# Minibinder design against PasA

The target was the PasA protein from an unclassified Cellvibrio.

Target sequence: MSISHLSLVNQKLAYASALVALLNTSNYAPESGSRLQQQALGDAAVFHMATALHFYLRELADHHHIKNLSAIHSIQDLAAVLQQADRASSESSELLSLVQAKDTWLNQLTLYYNQLSRSPEKPKEKKAFVHENLIELVELTDAEELPSLHLTPELLTEWLDSFRALIIRQRETSAEY

Starting binder sequence: NNEEEYKIFEEVLAASQRDFERYQREIREFEDDDDDDDDDDEEEQEVKEQYKPAKVIFKSLMKVAKEIKNQ

All structures and binding effects described here were computed, and none were measured.

## Step 1: Lys63Arg

Lys63, in the binder's second helix, rested against target Leu36. When Lys63Arg was introduced, the predicted verdict for binding was impairment. The variant had no reliable placement on the target, so its contacts offered no explanation. The charge was unchanged, which suggested that arginine's broader tip fitted less well beside the leucine.

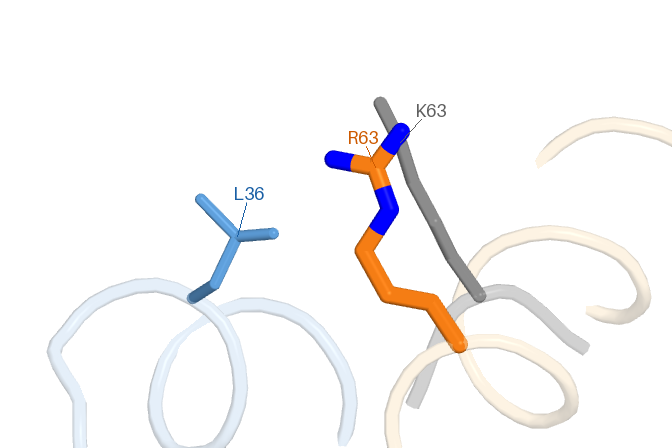
Lys63Arg is shown beside target Leu36, with the old side chain in gray, the new one in orange and target residues in blue. The close-ups each come from a single predicted structure, whose polar contacts are dashed; the description keeps to bonds found in a majority of the models.

## Step 2: Glu5Lys

Glu5, in the binder's first helix, lay against target Leu22 and hydrogen-bonded to the target loop residues Thr25 and Asn27. Our calculations indicated that Glu5Lys disfavored complex formation. No trustworthy arrangement emerged. A lysine side chain cannot accept hydrogen bonds as glutamate does, so it may have lost hold of the loop.

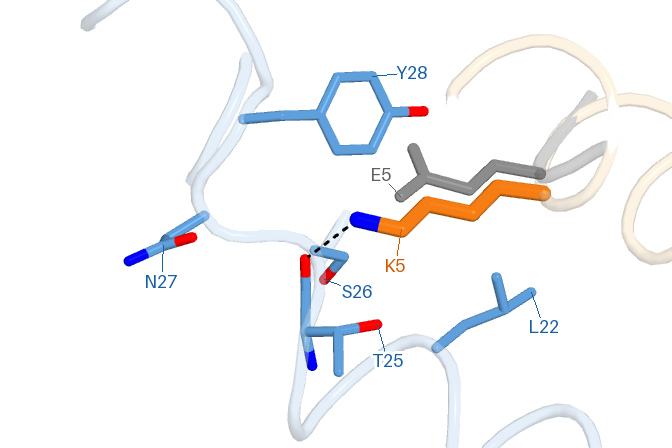
Glu5Lys is shown with target Leu22, Thr25 and Asn27.

## Step 3: Ser60Val

Ser60, in the binder's second helix, only grazed target Ala40. The Ser60Val variant's predicted affinity was much lower than that of the running best, and its position on the target was uncertain. Valine branches close to the backbone and possibly needed more room than the target helix left.

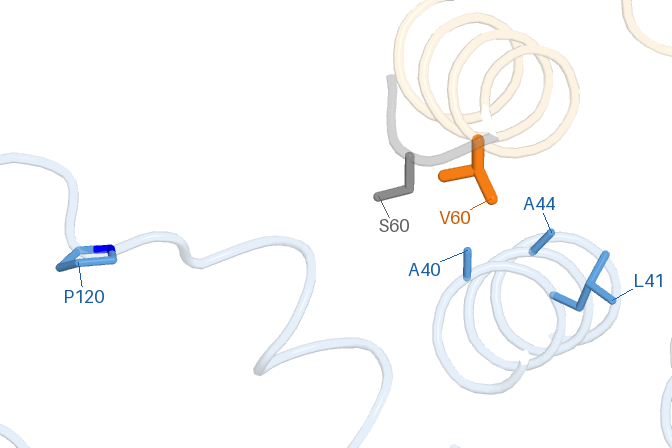
Ser60Val is shown near target Ala40, Leu41 and Ala44.

## Step 4: Ser60Asp

Ser60Asp put an acidic group in place of the binder serine that brushed target Ala40. With the running best as the baseline, it lowered predicted affinity sharply, and the complex could not be modelled with confidence. Aspartate is also larger than serine, and burying its charge against an alanine may have added to the cost.

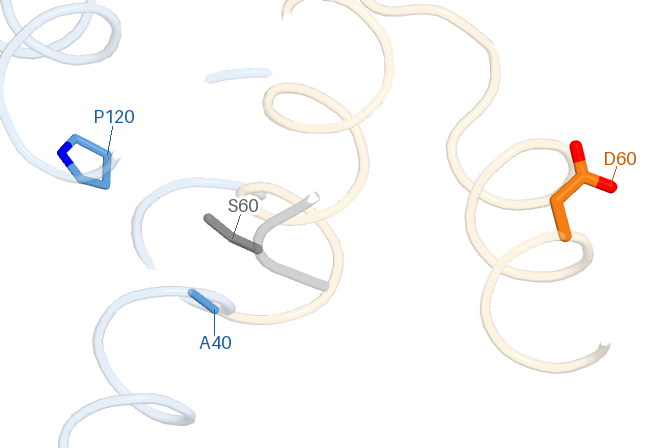
Ser60Asp, laid onto the earlier design's pose, is shown with target Ala40 and Pro120.

## Step 5: Pro53Arg

Pro53, in the binder's second helix, sat against the target's aromatic Phe47 and Tyr113. When Pro53Arg was introduced, the predicted verdict was a large improvement, and the variant became the running best.

Arg53 kept those neighbors, reached target Ser117 and hydrogen-bonded to the backbone of Tyr113. Elsewhere, binder Ser16 gained a hydrogen bond to target His48, and binder Gln50 to target His73. Arginine probably suited the site because its long stem could lie along the rings while its tip donated a hydrogen bond. Removing proline may also have steadied the helix.

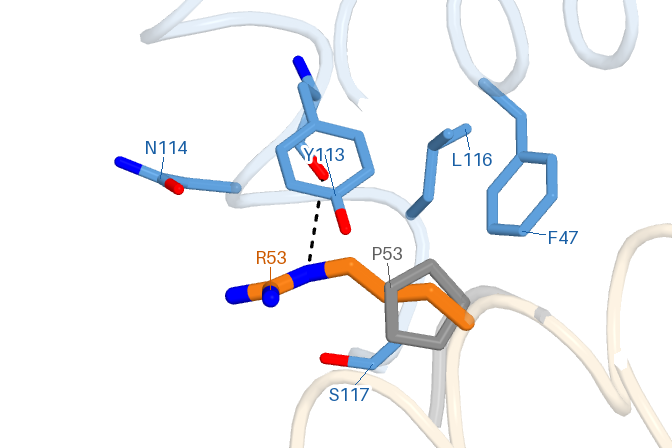
Pro53Arg is shown with target Phe47, Tyr113 and Ser117.

## Step 6: Ser60Ile

Ser60Ile placed a bulky hydrophobic side chain where the binder's serine skimmed target Ala40. Our calculations indicated that it strongly disfavored complex formation.

Ile60 pressed against target Ala40 and Ala44, but the binder shifted. Binder Phe9 reached target Leu22, and binder Glu46 paired with target His54 and Arg58. Meanwhile, binder Ser16, Arg18 and Asp19 lost their respective contacts with target His48, Tyr15 and Phe47. Valine, aspartate and isoleucine had all fared badly, pointing to a gap too narrow for anything much larger than serine.

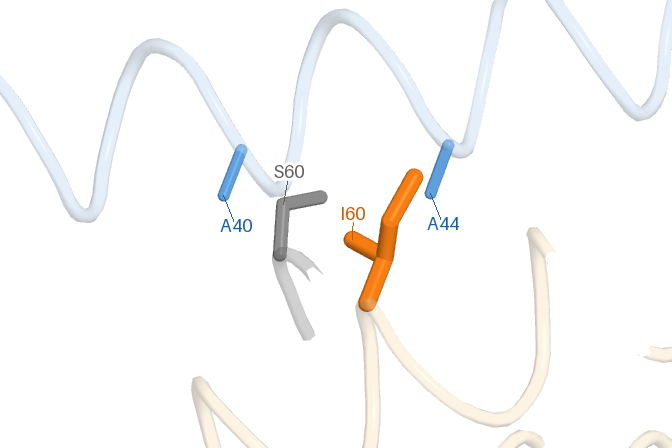
Ser60Ile is shown with target Ala40 and Ala44.

## Step 7: Glu49Gln

Glu49, in the binder's second helix, hydrogen-bonded to Ser117 in a target loop. The Glu49Gln variant's computed affinity was lower than that of the running best.

Gln49 kept the bond, and binder Val12 gained contact with target Tyr15. However, binder Ile8 parted from target Leu22, and binder Arg18 and Gln50 lost their hydrogen bonds to target Tyr15 and His73. The negative charge may have helped position the binder, though the local contact did not explain the decline.

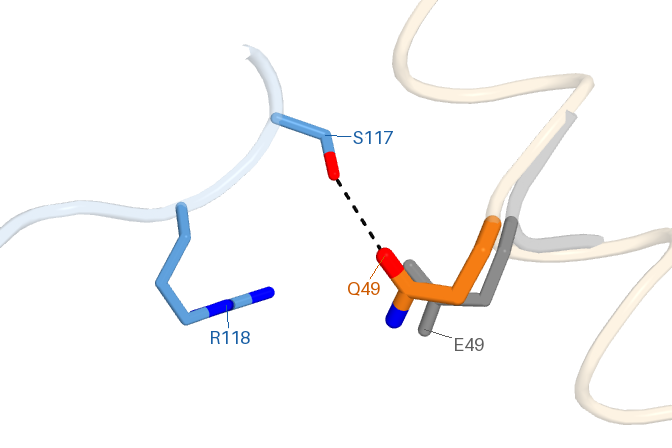
Glu49Gln is shown with target Ser117 and Arg118.

## Step 8: Gln71Arg

Gln71, at the binder's C-terminus, made only glancing contact with target Gln37. With the running best as the baseline, Gln71Arg left predicted affinity about the same and was not carried forward. Arg71 found no lasting partner, while binder Ser60 settled against target Ala40. The terminus probably lay too far out to matter much.

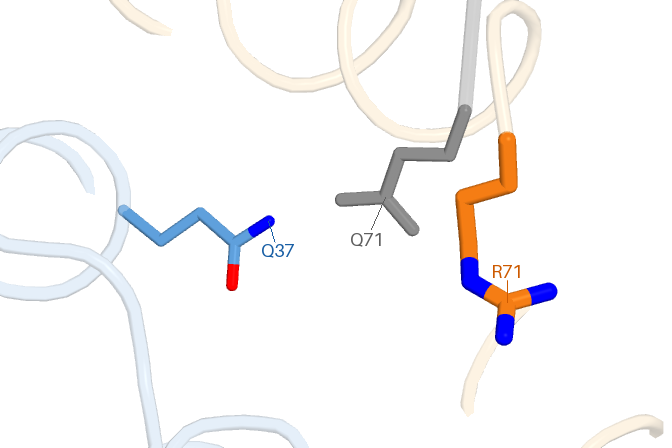
Gln71Arg is shown near target Gln37.

## Step 9: Ile57Tyr

Ile57, in the binder's second helix, nestled against target Asp43, Ala44 and Phe47. When Ile57Tyr was introduced, the predicted verdict was severe impairment. The variant found no dependable binding position. A tyrosine ring was probably too large for this closely fitted spot.

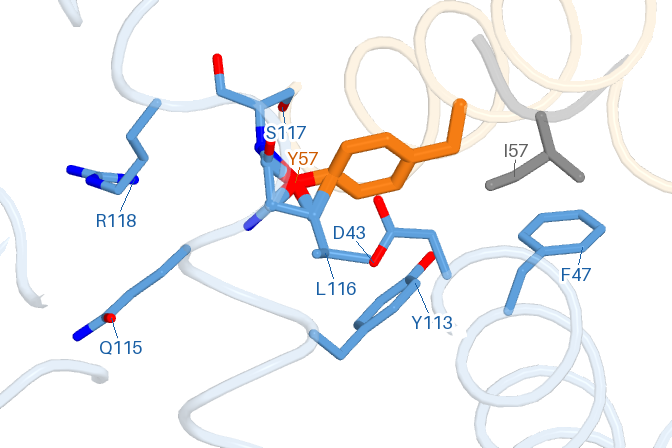
Ile57Tyr is shown with target Asp43, Phe47, Tyr113 and Leu116.

## Step 10: Ala15Met

Ala15, in the binder's first helix, lay against target Tyr15. Our calculations indicated that Ala15Met strongly disfavored complex formation, and they gave no credible docked structure. Alanine likely let the helix approach the ring more closely than methionine could.

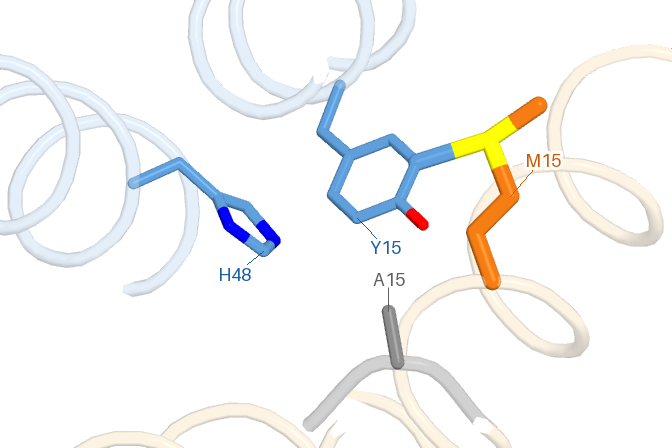
Ala15Met is shown with target Tyr15 and His48.

## Step 11: Arg53Met

Binder Arg53 touched target Phe47, Tyr113 and Ser117 and hydrogen-bonded to the Tyr113 backbone. The Arg53Met variant's predicted affinity was far below that of the running best, with no secure placement on the target. Methionine is long and helix-friendly but lacks a charged, hydrogen-donating tip. Arginine's advantage therefore seemed to depend on that tip, beyond any benefit of removing proline.

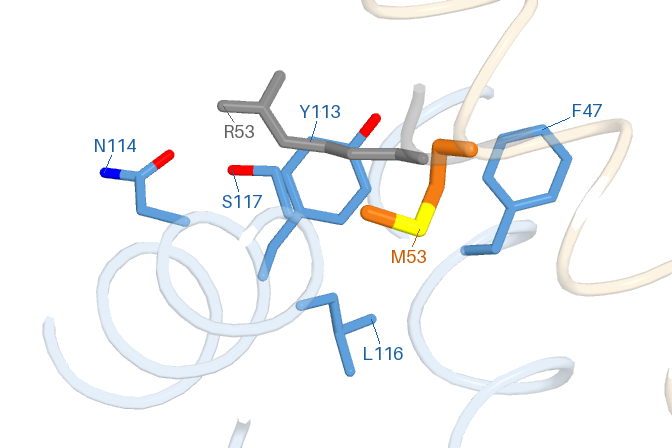
Arg53Met is shown with target Phe47, Tyr113 and Ser117.

## Step 12: Ile57Val

Ile57Val trimmed one carbon from the binder side chain that met target Asp43, Ala44 and Phe47. With the running best as the baseline, it raised predicted affinity and was carried forward.

Val57 kept Ala44 and Phe47 but no longer touched Asp43, and binder Ser60 came to rest on target Ala40. The smaller residue may have let the helices sit closer while sparing the acidic Asp43 a nonpolar neighbor. A tight space would also account for tyrosine's poor showing.

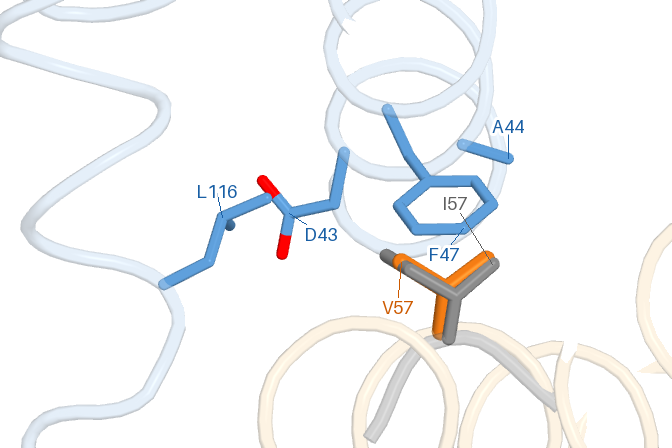
Ile57Val is shown with target Asp43, Ala44 and Phe47.

## Step 13: Phe58Met

Phe58, in the binder's second helix, had no consistent contact with the target. When Phe58Met was introduced, the predicted verdict was a large impairment.

Met58 likewise stayed clear of the target. Binder Tyr23 gained contact with target Phe47, while binder Glu67 lost contact with target Leu36. These changes did not explain so large a drop, but the phenylalanine may have supported the binder's own fold.

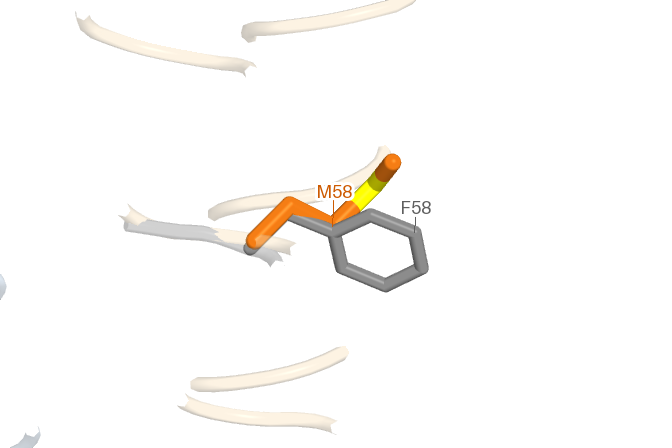
Phe58Met is shown with no target residue close enough to be drawn.

## Step 14: Val12Glu

Val12, in the binder's first helix, leaned on target Leu19. Our calculations indicated that Val12Glu favored complex formation, and the variant became the running best.

Glu12 retained Leu19, lay along target Tyr15 and hydrogen-bonded to target His48. Binder Glu11 also gained contact with Tyr15, although binder Glu67 moved off target Leu36. Glutamate's stem apparently preserved the nonpolar contact while its carboxylate reached a polar partner unavailable to valine.

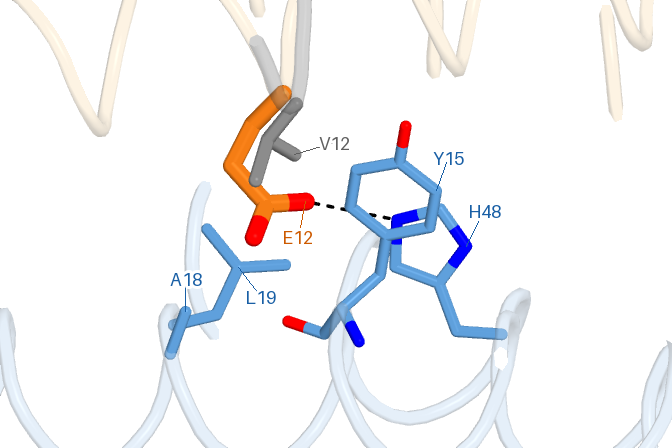
Val12Glu is shown with target Tyr15, Leu19 and His48.

## Step 15: Glu43Ser

Glu43, in the binder's second helix, lightly brushed target Ser70 and His73. The Glu43Ser variant's predicted affinity was about the same as that of the running best, and the replacement was not kept. Ser43 hydrogen-bonded to His73, but at the interface's edge such a bond may be worth little more than one to water.

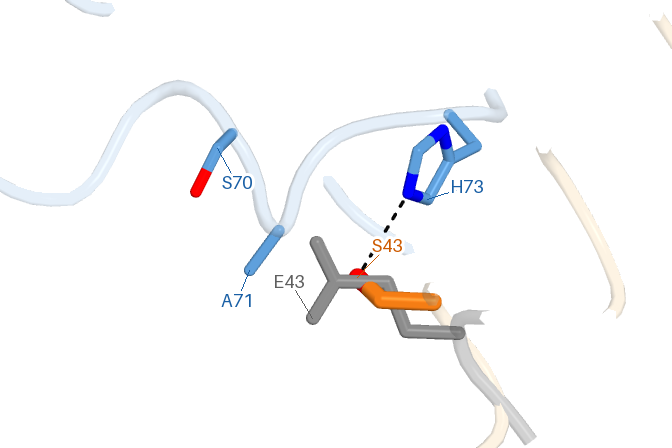
Glu43Ser is shown with target Ser70 and His73.

## Step 16: Glu67Phe

Glu67, late in the binder's second helix, hydrogen-bonded to target Ser34 and Gln37. With the running best as the baseline, Glu67Phe lowered predicted affinity greatly.

Phe67 could make neither bond and only skimmed target Leu36. Binder Glu12 gained packing against target His48, but binder Asn2, Glu5 and Glu11 lost contacts with target Asn27, Thr25 and Tyr15, respectively. Removing the polar anchor probably loosened the first helix's fit as well.

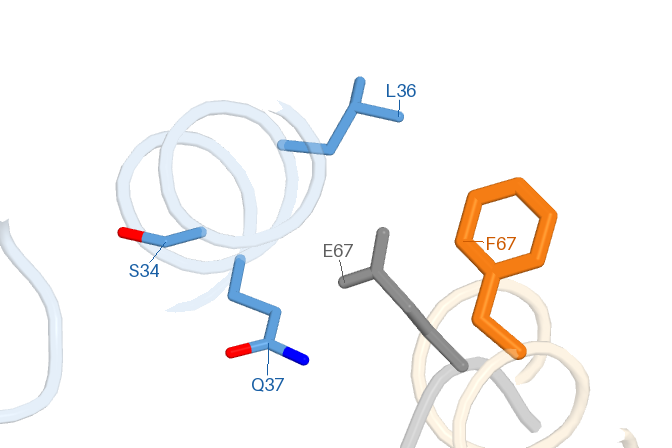
Glu67Phe is shown with target Ser34, Leu36 and Gln37.

## Overall best design

The overall best carried Val12Glu + Pro53Arg + Ile57Val. Its predicted binding was far better than the starting design's, and its interface was modelled with confidence.

Final binder sequence: NNEEEYKIFEEELAASQRDFERYQREIREFEDDDDDDDDDDEEEQEVKEQYKRAKVVFKSLMKVAKEIKNQ

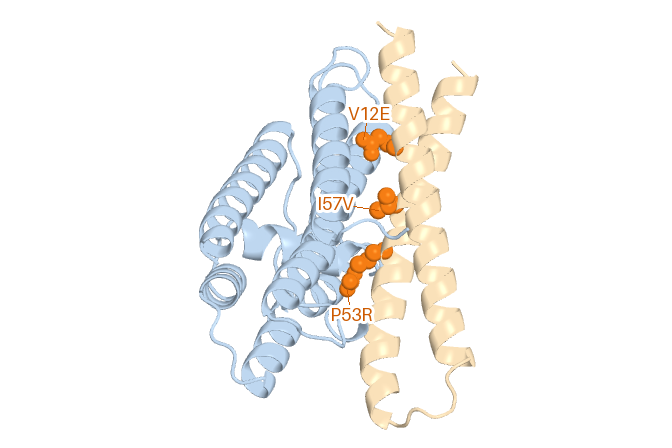
The whole final complex is shown with the target in pale blue, the binder in pale orange and side chains that differ from the start as orange spheres.

## What the predictions favored

On the binder's second helix, the predictions favored arginine at 53, lying against target Phe47 and bonding to the Tyr113 backbone. They preferred compact residues facing target Ala40, Ala44 and Phe47, namely Ser60 and Val57. Binder Glu49 and Glu67 supplied hydrogen bonds to target Ser117 and to Ser34 and Gln37, respectively, and lysine suited position 63 better than arginine beside target Leu36.

On the first helix, they favored a small residue at 15 against target Tyr15, glutamate at 12 reaching target His48, and glutamate at 5 near target Asn27. Binder Ile8, Phe9, Leu61 and Val64 also made nonpolar contacts, but were never varied.

The predictions argued against adding bulk at binder positions 15, 57 and 60, removing the negative charge at 5, 49 or 67, and putting methionine in place of Arg53 or Phe58. The replacements tried at peripheral positions 43 and 71 made little computed difference.